# Side-chain swaps in a minibinder against a Chloroflexota MarR family regulator

Target, a MarR family transcriptional regulator (possibly one domain of it): MLSAPLLQRLWDMSDNVLYPEAVTFIRRLINEKGCSPLPTSQVMGLLNIANAANYSELVHFIRHQRERNWPDSKKDIKTFYTELDLWFVTLRNRLVRNEFRLLSKGLSPVAANREVDEIMTTLAHEFIQHLVAENGVLSSQKADEQRSRRR

Starting binder, 90 residues: DLLARFARVISRLPDDAKRVVEAFIELARDDTSVEERREILREFADALEDNDGDDEDARILVGQLRRAAERGAGVRRVLSRLAIAYFYLR

The site is helical. The binder's fifth helix lies along target residues Glu126 to Ser140, with its beginning against target Asp15 and its end in a nonpolar patch around target Val43, Met44, Leu47 and Val132. The binder's second helix also reaches the target, near Val137 and Ser140.

All structures and binding outcomes here are computed predictions, not measurements. Each trial alters the template, meaning the best design so far.

## Trial 1: phenylalanine in place of Tyr88

With this swap, the binder is predicted to underperform the template. In helix 5, either ring rests on target Val43, Val132 and Gly136, but only tyrosine hydrogen-bonds to Asn135 and the Gly136 backbone. Its hydroxyl appears to anchor the ring.

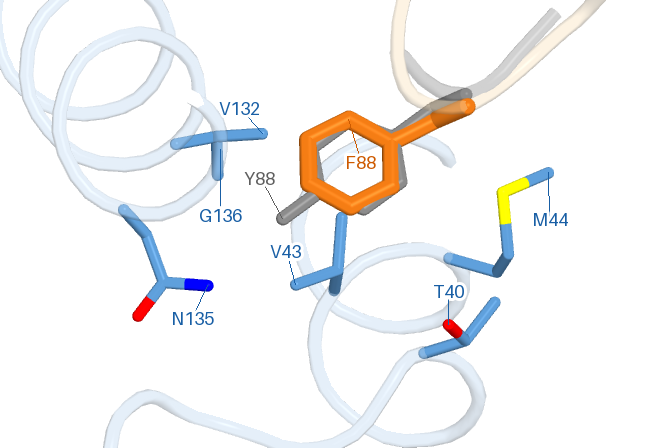
Phenylalanine (orange) in place of Tyr88 (gray), with target residues including Val132, Asn135 and Gly136 in blue. Throughout, dashed lines are the polar contacts of just the one model drawn; the discussion ignores those that don't recur across predictions.

## Trial 2: aspartate in place of Ser80, tyrosine in place of Phe87

This variant is predicted to show weaker binding than the template. Both helix 5 positions keep their target partners, His130 for residue 80 and Gly136, Val137 and Ser140 for residue 87, while binder Arg81 loses its polar contacts. Aspartate also presses against target Gln129 and Ala133. Partly burying its charge may be costly, though neither swap is isolated.

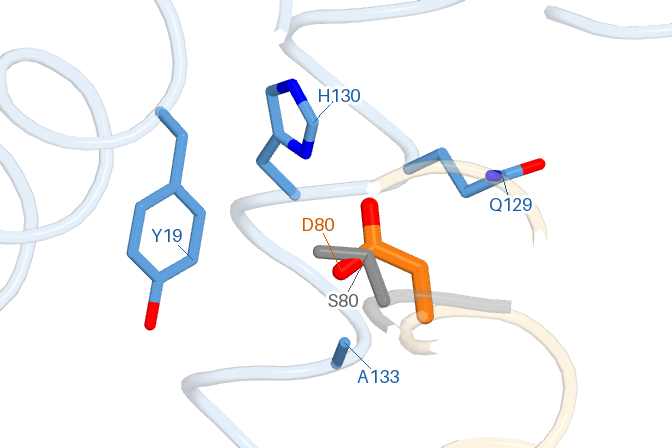
Aspartate in place of Ser80, with target Gln129, His130 and Ala133.

## Trial 3: lysine in place of Arg81, histidine in place of Phe87

After these swaps, predicted affinity holds. Lysine keeps the hydrogen bond to target Gln129 but drops the salt bridge to Glu126. Histidine leaves target Ser140 yet still covers Gly136 and Val137, suggesting that a smaller ring can serve.

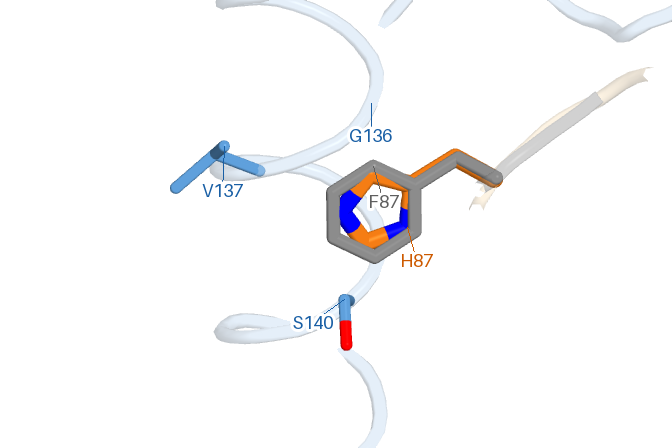
Histidine in place of Phe87, with target Gly136, Val137 and Ser140.

## Trial 4: methionine in place of Ile25

With methionine, the modelled binder grips the target less well. Ile25, in helix 2, only grazes target Val137, and methionine finds no lasting contact. The cost may be indirect, since binder Glu22 loses its hydrogen bond to target Ser140.

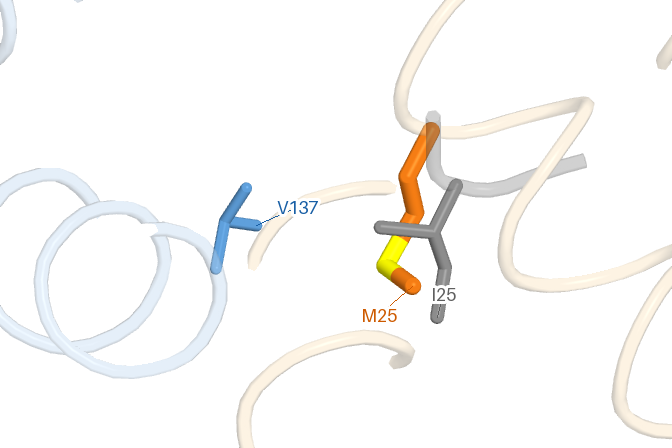
Methionine in place of Ile25, with target Val137.

## Trial 5: tryptophan in place of Tyr88

Modelling this swap suggests far poorer binding. Tryptophan lies against target Thr40 and Met44, giving up all of tyrosine's contacts, and binder Glu22 loses its bond to target Ser140. The double ring is probably too bulky for tyrosine's niche.

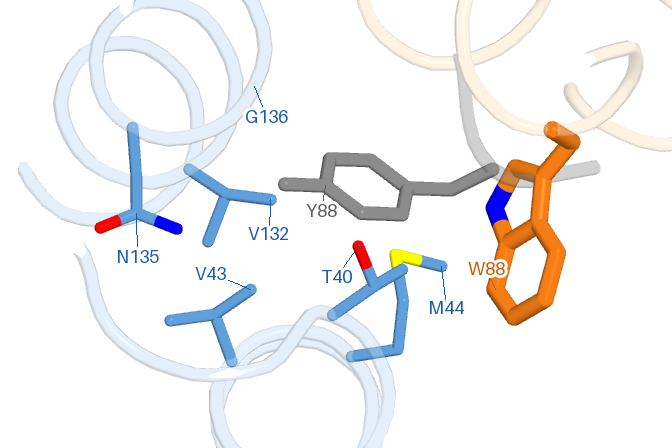
Tryptophan in place of Tyr88, with target Thr40, Met44, Val132 and Asn135.

## Trial 6: alanine in place of Arg81, valine in place of Ile84

Predicted binding stays put with this pair. Alanine forfeits arginine's bonds to target Glu126 and Gln129, which therefore look dispensable. Valine, a helical turn along, keeps target Leu47, Val132 and Ala133 and trades Gln129 for Met44. Extra packing by binder Ser80 and Tyr88 may offset any loss.

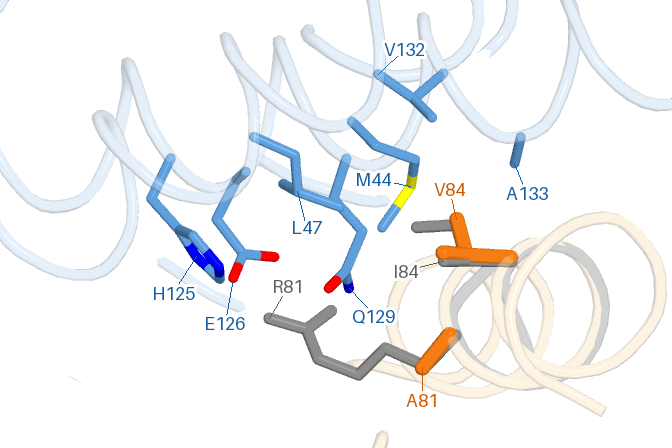
Alanine in place of Arg81 and valine in place of Ile84, with target Leu47, Glu126, Gln129 and Val132.

## Trial 7: threonine in place of both Gly74 and Phe87

This binder is expected to underperform the template. In the loop, Thr74 keeps the backbone bond to target Asp15 and adds contact with Trp11. Thr87 hardly reaches the surface that phenylalanine covers, and binder Glu22 and Ala83 lose contacts too. The missing ring is the likelier cause, though the swaps are not separated.

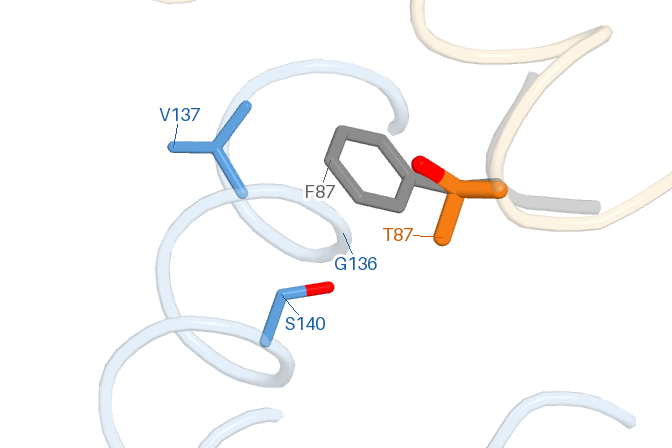
Threonine in place of Phe87, with target Gly136, Val137 and Ser140.

## Trial 8: phenylalanine in place of Arg29

This variant is predicted to bind more strongly and becomes the template. In helix 2, arginine pairs with target Glu134 and makes a backbone hydrogen bond with Tyr19, but sits near positive Arg27. Phenylalanine gives up those bonds, keeps target Val137 and adds Ala133, while binder Arg76 gains a hydrogen bond to target Tyr19. Nonpolar packing and relief from repulsion plausibly outweigh the salt bridge.

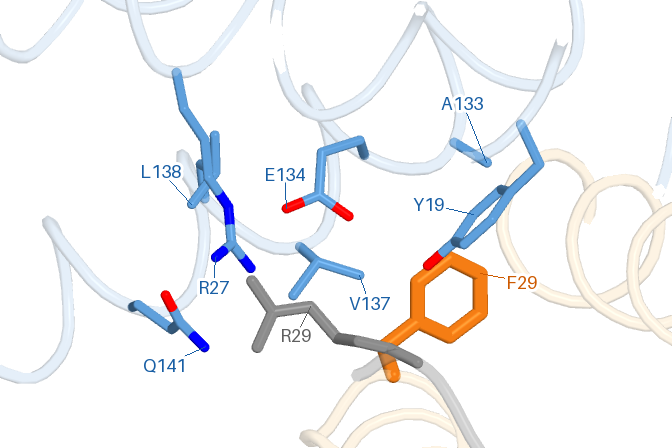
Phenylalanine in place of Arg29, with target Arg27, Ala133, Glu134 and Val137.

## Trial 9: asparagine in place of Arg77, alanine in place of Phe87

As a result of these swaps, computed affinity falls sharply. Early in helix 5, Arg77 spans target Trp11, Ser14 and Asp15 and forms a salt bridge with Glu126. Asparagine reaches only Glu126 and Gln129, without a charge. Alanine loses target Val137 and Ser140, and helix 2 sheds contacts as well. Either shortened side chain could be responsible.

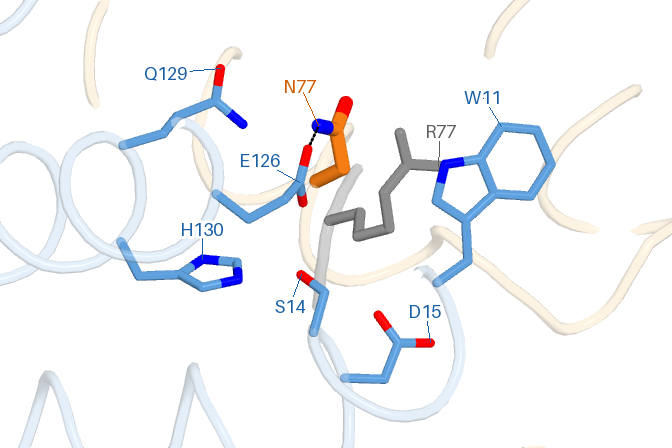
Asparagine in place of Arg77, with target Trp11, Asp15 and Glu126.

## Trial 10: asparagine in place of both Glu22 and Arg81

With this pair, the predicted grip is far worse. Asn22, in helix 2, loses the hydrogen bond to target Ser140. Asn81 still bonds to target Gln129 but not Glu126. Since earlier variants tolerate losing that salt bridge, suspicion falls on position 22, or on asparagine's poor fit in helices.

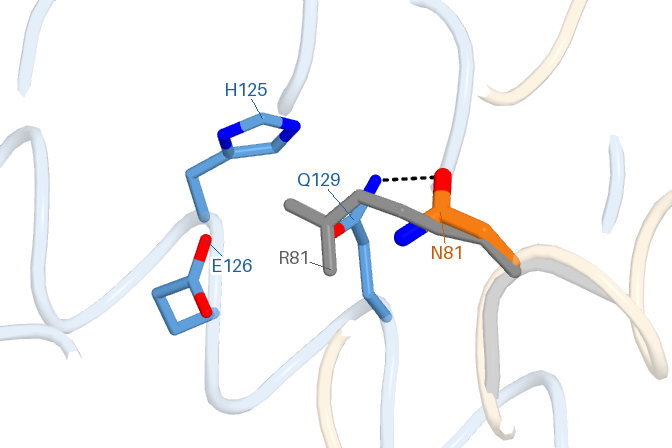
Asparagine in place of Arg81, with target His125, Glu126 and Gln129.

## Trial 11: lysine in place of Glu22, arginine in place of Ala73

Modelling suggests better binding, and both swaps join Phe29 in the template. Lysine keeps the bond to target Ser140 and turns repulsion from Asp144 into a salt bridge, despite nearby Arg147. In the loop, where alanine only brushes target Asp15, arginine lies against Gln8 and pairs with Asp12. Both complement acidic target residues, so neither can take sole credit.

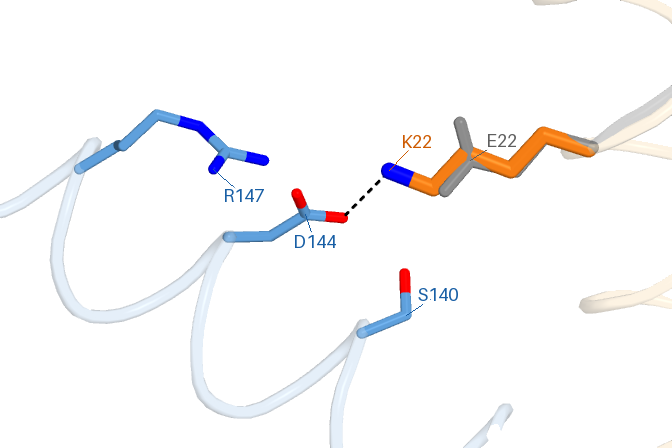
Lysine in place of Glu22, with target Ser140, Asp144 and Arg147.

## Trial 12: threonine in place of Ile84

Computed binding stays about level. Threonine retains target Leu47 and Val132 but lets go of Gln129 and Ala133. As with valine, a smaller branched side chain seems sufficient.

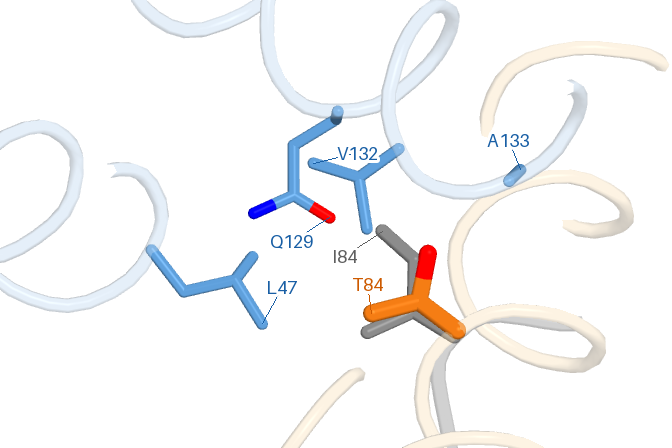
Threonine in place of Ile84, with target Leu47, Gln129, Val132 and Ala133.

## Trial 13: glutamine in place of Glu36, proline in place of Arg76

The binder is predicted to underperform the template. Position 36, in helix 3, has no stable target contact either way. Proline still touches target Asp15 and Tyr19 but hydrogen-bonds to neither, and binder Val75 and Arg77 also lose their backbone bonds to that aspartate. Proline lacks a backbone NH, which probably disrupts the way target Asp15 caps helix 5.

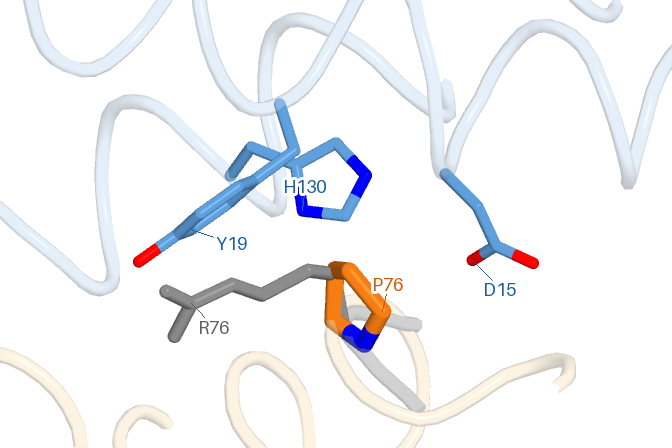
Proline in place of Arg76, with target Asp15, Tyr19 and His130.

## Trial 14: glutamate in place of Ala83

This variant is expected to bind far more weakly. Both helix 5 side chains touch target Ala133, but with glutamate, binder Phe29 loses its own contact there, and binder Arg73 leaves target Gln8. A long, charged side chain likely crowds this nonpolar spot.

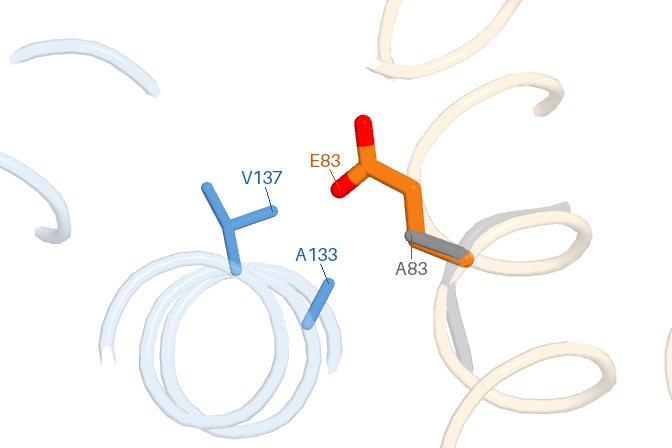
Glutamate in place of Ala83, with target Ala133 and Val137.

## Trial 15: tyrosine in place of Glu26

Modelled affinity holds after this swap. In helix 2, glutamate sits near the like charge of target Asp144. Tyrosine rests on target Val137, Ser140 and Gln141 and hydrogen-bonds to the latter two and Asp144. These contacts do not explain the lack of gain.

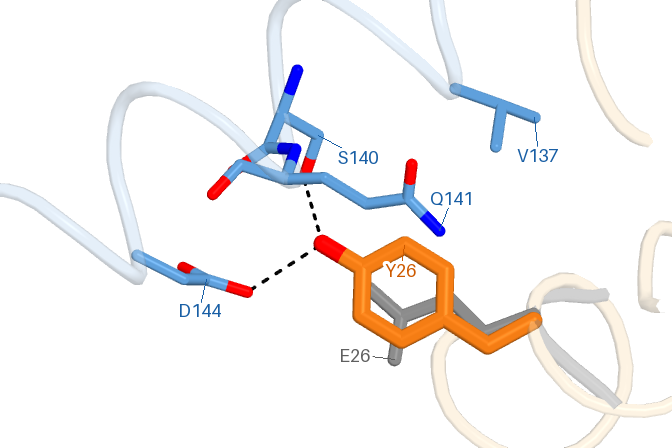
Tyrosine in place of Glu26, with target Val137, Ser140, Gln141 and Asp144.

## Trial 16: leucine in place of Val75

With leucine, the predicted grip is about the same. This position, at the start of helix 5, bonds to target Asp15 through its backbone in both cases, so the side chain probably matters little.

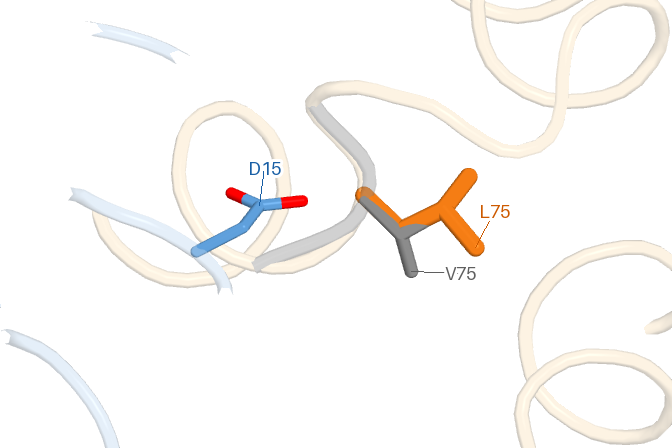
Leucine in place of Val75, with target Asp15.

## Final design

The best design, from trial 11, carries lysine in place of Glu22, phenylalanine in place of Arg29 and arginine in place of Ala73. It is predicted to bind far better than the start, with a confidently modelled interface.

Final sequence: DLLARFARVISRLPDDAKRVVKAFIELAFDDTSVEERREILREFADALEDNDGDDEDARILVGQLRRAAERGRGVRRVLSRLAIAYFYLR

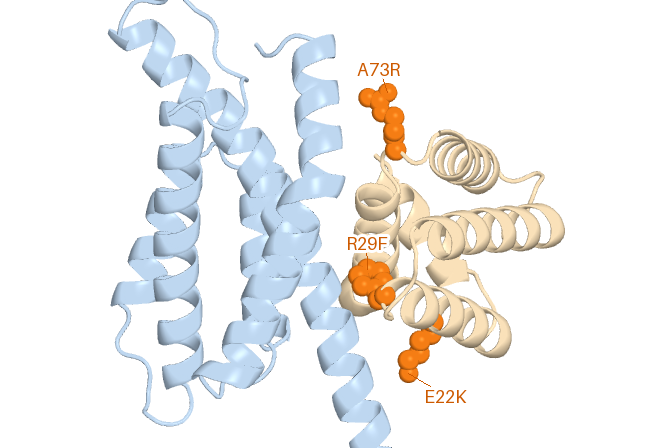
The final complex, with the target pale blue, the binder pale orange and the changed side chains as orange spheres.

## What the target wants

The predictions favor an interface carried by binder helix 5. It is best served by tyrosine at 88, a ring at 87 over target Gly136 and Val137, and a small nonpolar residue at 83. Paired swaps also support keeping Ser80, Arg77 and the backbone NH groups facing target Asp15, and the evidence for 87 is likewise paired.

Around that helix, the predictions favor phenylalanine at binder position 29 and, tested together, positive side chains at 22 and 73 facing target Asp144 and Asp12. Every variant that loses the bond from position 22 to target Ser140 fares worse.

Binder positions 26, 75 and 84 tolerate the swaps tried, and 81 accepts lysine or alanine. The predictions argue against phenylalanine or tryptophan at 88, glutamate at 83, methionine at 25 and, probably, proline at 76.